# Designing a minibinder against an NlpC/P60 domain

The target was an NlpC/P60 domain-containing protein from Bacillota.

Target sequence: MHLISDLVGRRFKEGATGPEEWDCWGLAVEIFRRFGIELPDYRLNCESVASGFVENRGGWLRCAGEIPVPALIVLTTQGICDHIGVYLGAGKFIHAHESAGVVIARTDHVFWKKRIEGYYVPGWLP

Starting binder sequence: QIITLSEDEIEKLVDKYPEAFKLIVLAEANSQYENPNARSFIGDDGKDYAEIKIEGMTYRFRVN

In silico complex, binder last:
Amino acid sequence: MHLISDLVGRRFKEGATGPEEWDCWGLAVEIFRRFGIELPDYRLNCESVASGFVENRGGWLRCAGEIPVPALIVLTTQGICDHIGVYLGAGKFIHAHESAGVVIARTDHVFWKKRIEGYYVPGWLP
Amino acid sequence: QIITLSEDEIEKLVDKYPEAFKLIVLAEANSQYENPNARSFIGDDGKDYAEIKIEGMTYRFRVN
Repeated sequence: MHLISDLVGRRFKEGATGPEEWDCWGLAVEIFRRFGIELPDYRLNCESVASGFVENRGGWLRCAGEIPVPALIVLTTQGICDHIGVYLGAGKFIHAHESAGVVIARTDHVFWKKRIEGYYVPGWLP
Repeated sequence: QIITLSEDEIEKLVDKYPEAFKLIVLAEANSQYENPNARSFIGDDGKDYAEIKIEGMTYRFRVN
């Protein structure tokens, strides 16, 4: 939690990779970096990256049981996988959302719980 | 006026009003952003609630 707490409250901007403005993928890359994990530079918008995870693109593995930290959490809008956050454990995830900027959210929230497609971890790591 | 929604009624609200999705996200994040139309709080029963205001109506629901 304290590893990423300085990011909360920062602004959203499409295509941004920090330090004060982030999009959903740029934020995910930075969170993983802080956990010591380098992610590929896909240079894609968040919607394209999200749909690619569902299709098993880029060597990611969809979690089947207990969710490690960090993991990508893929979210849907109206059934379409178009958004990404990072699972932080204990029912919490962090994401950069156009409406709210960088915020921590609950996986059990009545709104989010039905919109979680799944959780993904790098398949190239141990 | 406060209208208490069930889980299924929240989905109908989101379908009816384009701004509802935004307000729900803002209500969850209200500790960082103050918005007169979106808040979350702990109710008298100790449970977590949100309220969003659309066109003069306040909609309340359990967040979990």

All structures and outcomes described here came from computation, and none was measured.

## The second helix near target F111

The first mutant combined F21I and K22Y in the binder's second helix. Binder F21 had rested against target H97 and F111, and binder K22 against target S99. Under these edits, predicted affinity stayed about level, so the starting design remained the current lead.

Binder I21 kept target F111 but lost H97, while binder Y22 reached target S99 and A100. Target A100 also exchanged binder L26 for V25, and binder Q32 lost target V103. These shifts may have offset one another.

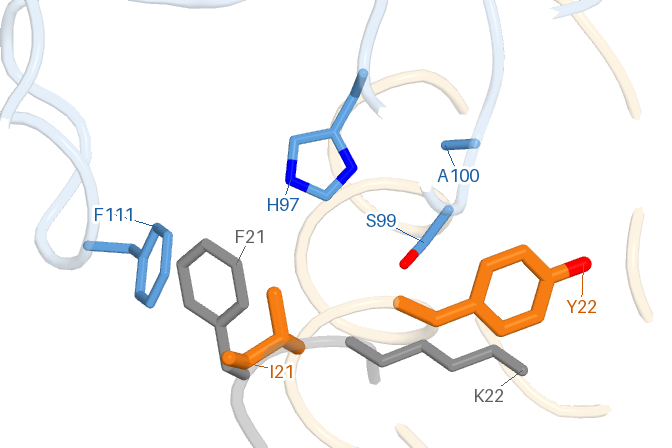
F21I and K22Y beside target H97, S99, A100 and F111, with old side chains in gray, new ones in orange and target residues in blue. Here and below, any dashes link polar atoms that lie close in one sampled model; the text follows the consensus of the predictions, so the two can differ.

## The helices and neighboring loops

The next mutant carried E7R, I24V and Y33P. Binder E7 had touched target V110 and formed salt bridges with K113 and K114. Binder I24 had met target F111, and binder Y33 had hydrogen-bonded to the backbone of target A100. In predicted binding, this mutant fell far short of the current lead.

No reliable bound structure emerged. An arginine facing the target's lysines plausibly turned attraction into repulsion, although the smaller valine or the rigid proline could also have contributed.

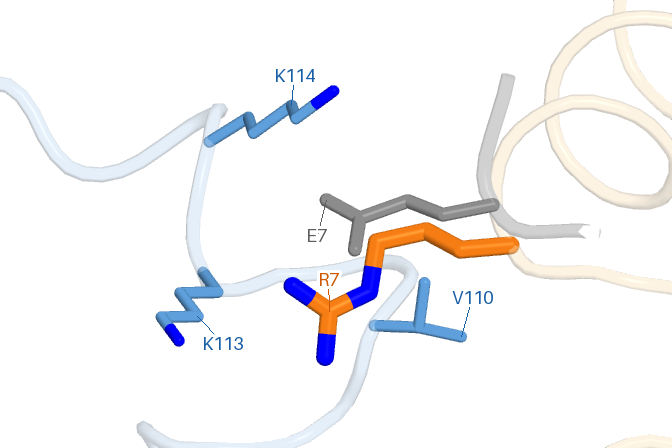
E7R beside target V110, K113 and K114.

Q32Y was paired with V63L. Binder Q32 had lain against target V8 and V103 and hydrogen-bonded to the G9 backbone. Binder V63 had touched target H109 and shared a backbone hydrogen bond with V110. The prediction for this pair was reduced binding.

The binder could not be placed with confidence. Both edits enlarged a side chain, so crowding was a possible cause at either site.

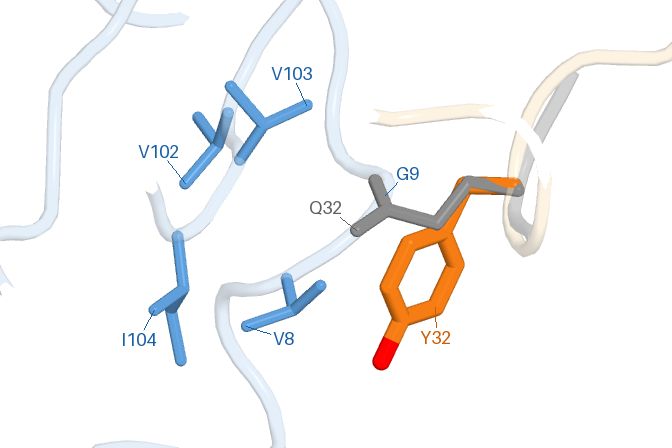
Q32Y, overlaid on the earlier design's pose, near target V8, G9 and V103.

E7Y and V63F put aromatic rings where binder E7 had paired with target K113 and K114, and where binder V63 had met target H109 and V110. With these edits, binding was expected to decrease relative to the current lead.

The new contacts were uncertain. Neutral tyrosine could not replace the salt bridges, and phenylalanine may have been too bulky where the two backbones approached closely.

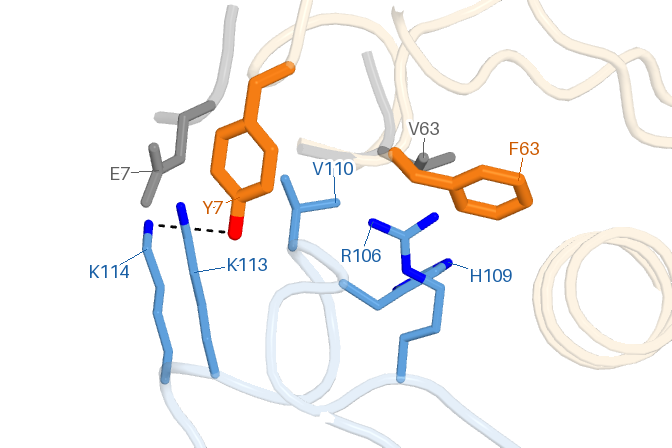
E7Y and V63F near target H109, V110, K113 and K114.

Another mutant brought together I10V, E11Q and K22D. Binder I10 had leaned on target V110, binder E11 had formed a salt bridge with target R115, and binder K22 had touched target S99. Together, the edits were predicted to favor complex formation, and all three were carried into the current lead.

Binder V10 only grazed target V110, but binder Q11 hydrogen-bonded to that residue's backbone and to target R115. Binder D22 hydrogen-bonded to target H97 and S99. Elsewhere, binder V14 gained target F111, binder V63 gained target R106, and binder F21 traded target H97 for W112. The new hydrogen bonds offered a plausible explanation: glutamine can donate as well as accept them, and aspartate is a good acceptor for serine and histidine. No edit could be credited alone.

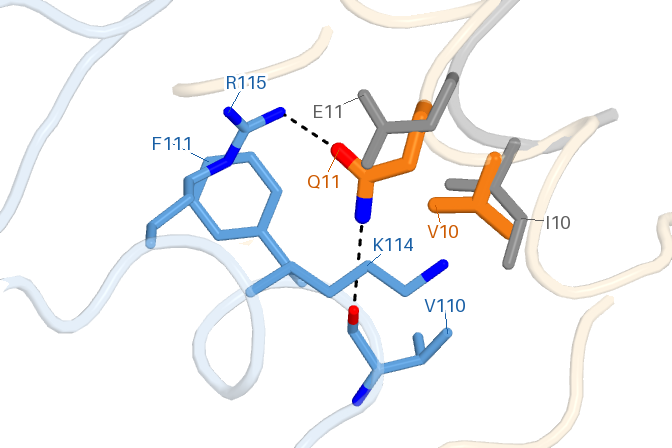
E11Q and I10V beside target V110, F111, K114 and R115.

## The second helix near target R106 and W112

E28K and Q32V both altered the second helix. Binder E28 had nestled against target A105 and H109, hydrogen-bonding to the R106 backbone and to W112. Binder Q32 by then touched only target V8. The computed effect was strongly unfavorable for binding.

The complex had no dependable geometry. Backbone NH groups and the tryptophan ring NH are hydrogen-bond donors, which suit glutamate but not lysine. That mismatch was a likely cause, though this mutant could not separate it from Q32V.

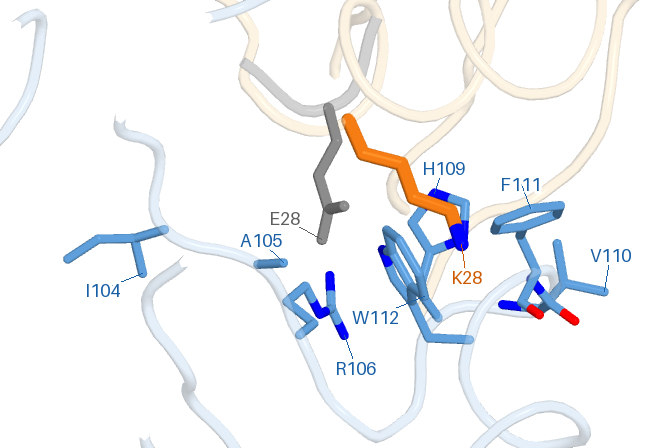
E28K, overlaid on the earlier design's pose, near target A105, R106, H109 and W112.

Q11E, E28D and Q32D placed acids at three positions. Binder Q11 had bonded to target V110 and R115, binder E28 to target R106 and W112, and binder Q32 had touched target V8. Under these edits, predicted affinity moved downward.

The binder's placement was unresolved. Aspartate kept the charge at position 28 but was one carbon shorter, so it may have failed to reach the donors. Reversing the earlier edit at position 11 may also have cost a backbone hydrogen bond.

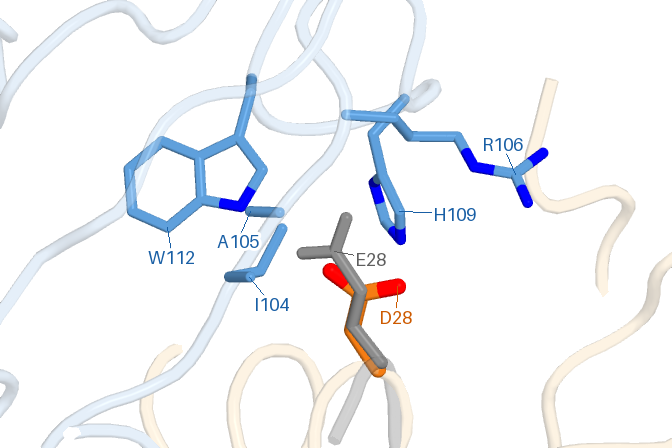
E28D beside target A105, R106, H109 and W112.

E28D was also combined with V63L. Binder E28 had linked target R106 and W112, while binder V63 had contacted target R106, H109 and V110. This mutant's modelled binding underperformed the current lead by a wide margin.

There was no trustworthy structure to inspect. Each edit had already appeared in a mutant predicted to bind less well, but never alone, so lost reach at position 28 and altered shape at position 63 both remained possible causes.

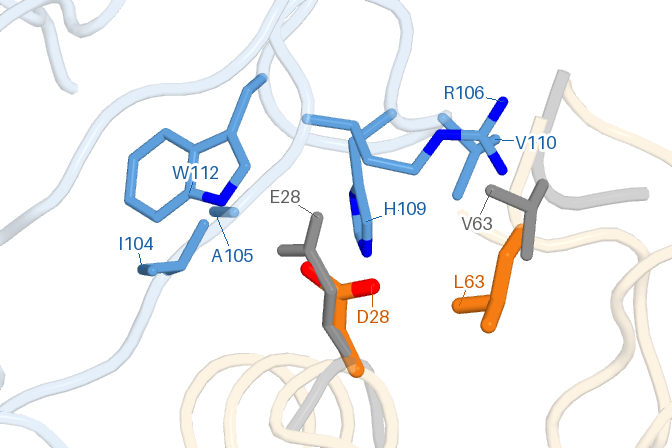
E28D and V63L near target R106, H109, V110 and W112.

## The aromatic patch at target H97, F111 and W112

F21A came with M57Q. Binder F21 had pressed against target F111 and W112, whereas binder M57, in the fourth strand, had made no lasting contact with the target. The prediction was greatly enhanced binding, and both edits entered the current lead.

Binder A21 still touched target F111, which binder V25 now reached too, and binder Q32 gained target G9. Binder D22 stopped packing against target H97, and binder V63 lost target R106. Removing the large ring may have let the helix settle better against the aromatic patch. The earlier F21I, paired with K22Y, had removed less bulk and brought no predicted gain. An indirect contribution from M57Q could not be excluded.

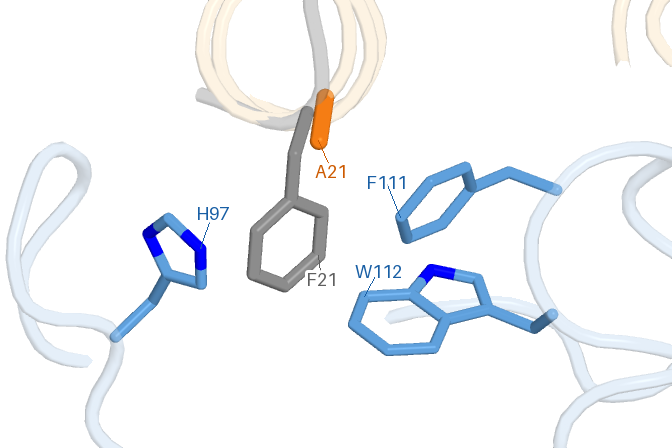
F21A beside target H97, F111 and W112.

V25E and Q32D followed. Binder V25 had sat against target H97, F111 and W112, and binder Q32 against target G9. With this pair, binding was expected to drop sharply relative to the current lead.

No convincing bound arrangement was found. Burying a carboxylate among aromatic rings strips away its water with little compensation, which made V25E a reasonable suspect, although Q32D may have added to the loss.

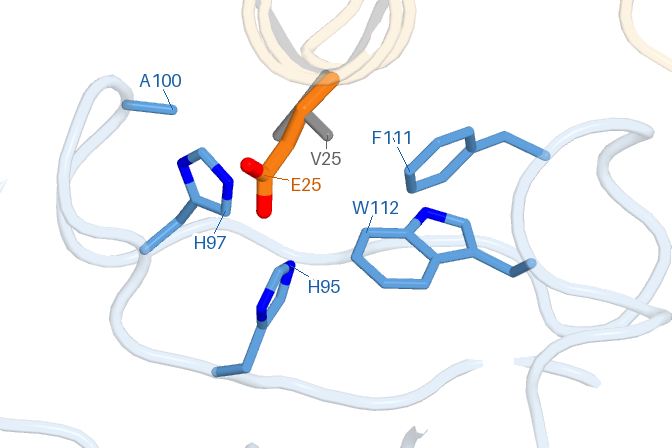
V25E, overlaid on the earlier design's pose, near target H97, F111 and W112.

The next mutant contained D8Q, V25L and Q32Y. Binder D8 had only brushed target K114, binder V25 had occupied the aromatic patch, and binder Q32 had met target G9. These edits were predicted to strongly disfavor complex formation.

The contacts could not be established. Leucine preserved the nonpolar character of position 25, so any harm there probably came from size or shape. However, Q32Y had also appeared in an earlier unfavorable mutant and could have been responsible.

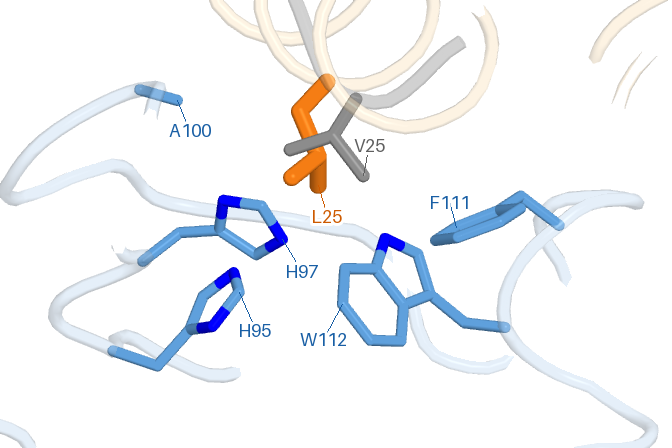
V25L beside target H95, H97, A100, F111 and W112.

## The target segment from A100 to K114

E28Q and Y33Q introduced two amides. Binder E28 had hydrogen-bonded to target R106 and W112, while binder Y33 by then made only glancing contact with target G9 and A100. The computed effect was unfavorable for binding.

Binder Q28 kept target A105, H109 and the bond to the R106 backbone, but lost the bond to W112. Binder Q33 hydrogen-bonded to the backbone of target A100, and binder Q32 lost target G9. Glutamate offers two accepting oxygens and glutamine only one, which suggested that position 28 needed the full carboxylate to satisfy both donors. The edit's effect was not isolated, however.

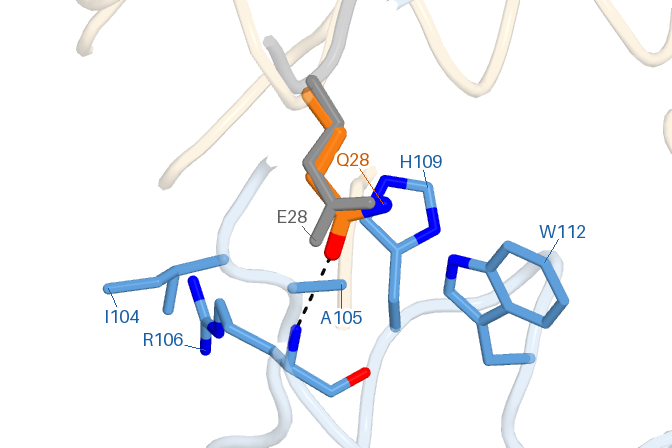
E28Q beside target A105, R106, H109 and W112.

E7W and E28W replaced two glutamates. Binder E7 had paired with target K113 and K114, and binder E28 had bonded to target R106 and W112. Under these edits, predicted affinity fell steeply.

The binding mode was left uncertain. Tryptophan could supply neither a negative charge nor accepting oxygens, and its bulk probably compounded those losses.

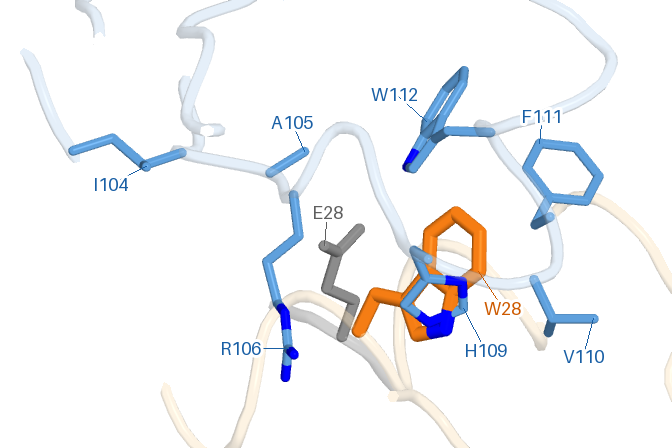
E28W, overlaid on the earlier design's pose, near target A105, R106, H109 and W112.

E28R was joined by F61I. Binder E28 had fitted between target A105, R106, H109 and W112, and binder F61, in the fourth strand, had covered target V110. This mutant's predicted binding lagged far behind the current lead.

Its position on the target was poorly defined. Arginine, like lysine, would present donors to a site that apparently needed an acceptor. Isoleucine may also have covered target V110 less fully.

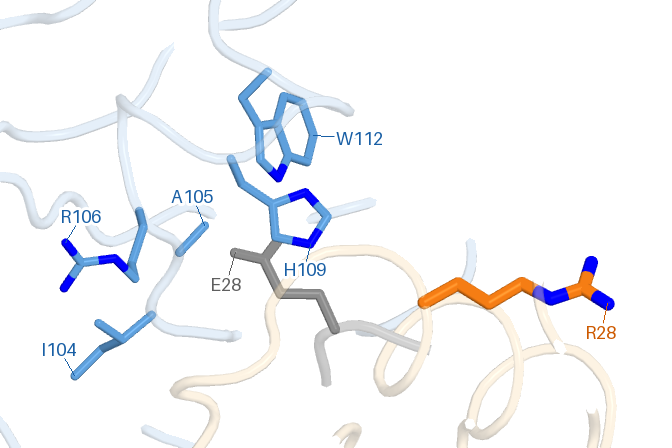
E28R beside target I104, A105, R106, H109 and W112.

## The helices against target V103 and F111

Q32V was next combined with A50S. Binder Q32 had touched target G9, while binder A50, in the third strand, had no persistent target partner. The pair was predicted to favor complex formation, and both edits joined the current lead.

Binder V32 now rested against target V103, and binder S50 remained without a steady contact. A compact nonpolar contact between the valines was the simplest explanation, although A50S might have acted indirectly. The result also suggested that E28K had driven the earlier loss with E28K and Q32V.

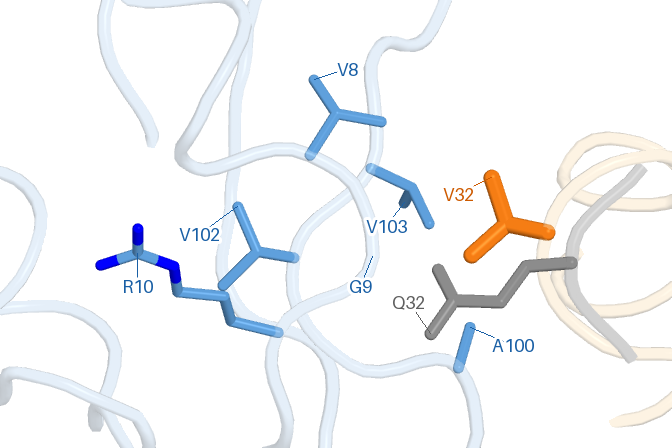
Q32V near target V8, G9, A100 and V103.

V14E and E28I added a charge at one site and removed one at another. Binder V14 had touched target F111, and binder E28 had hydrogen-bonded to target R106 and W112. The computed effect was highly unfavorable for binding, and the current lead was kept.

No credible complex was obtained. Isoleucine's side chain could not accept hydrogen bonds, and the new glutamate probably faced a nonpolar ring, so either edit could have explained the loss.

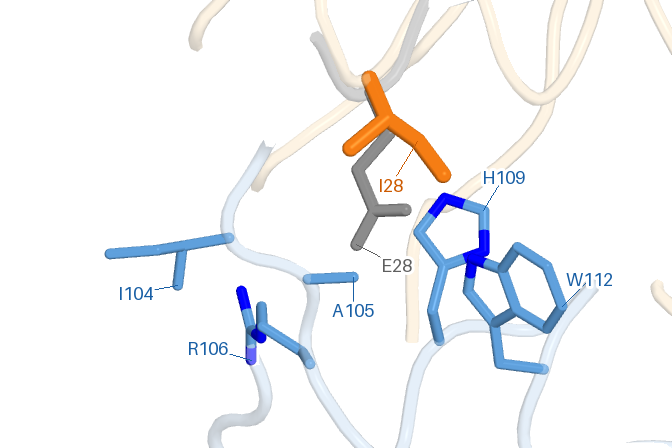
E28I beside target A105, R106, H109 and W112.

## The interface as a whole

The best design carried I10V, E11Q, F21A, K22D, Q32V, A50S and M57Q. It was predicted to bind far better than the starting design, and its interface was modelled with confidence.

Final binder sequence: QIITLSEDEVQKLVDKYPEAADLIVLAEANSVYENPNARSFIGDDGKDYSEIKIEGQTYRFRVN

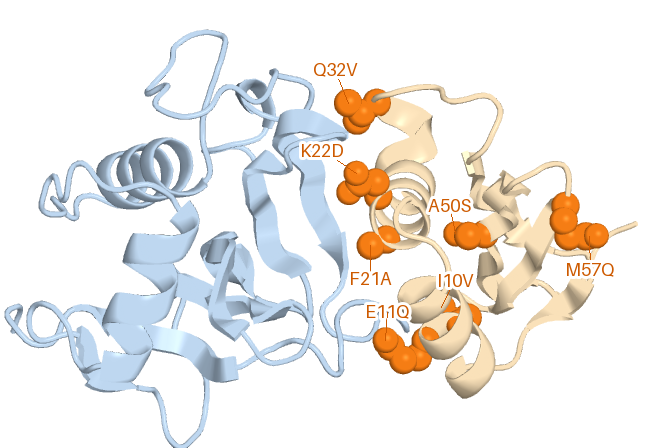
The final complex, with the target in pale blue, the binder in pale orange and side chains that differ from the start as orange spheres.

The predictions favored a closely fitted nonpolar center. Binder V14, A21, I24 and V25 surrounded target F111, binder V10 and F61 met target V110, and binder A29 and V32 met target V103. Small side chains appeared to suit positions 21 and 32, although every edit had been made alongside others.

Among polar contacts, the predictions most consistently favored glutamate at binder position 28, with the reach and acceptors for the target's R106 backbone and W112. They also favored binder E7 beside target K113 and K114, binder Q11 beside target R115, and binder D22 beside target S99. Binder V63 held a backbone bond to target V110. Binder D48 and N64 engaged target R106 and D108, respectively, but were never varied.

The changes to avoid, on these predictions, were replacing binder E7 or E28, placing acids at binder positions 14, 25 or 32, and putting side chains larger than valine at positions 25, 32 or 63.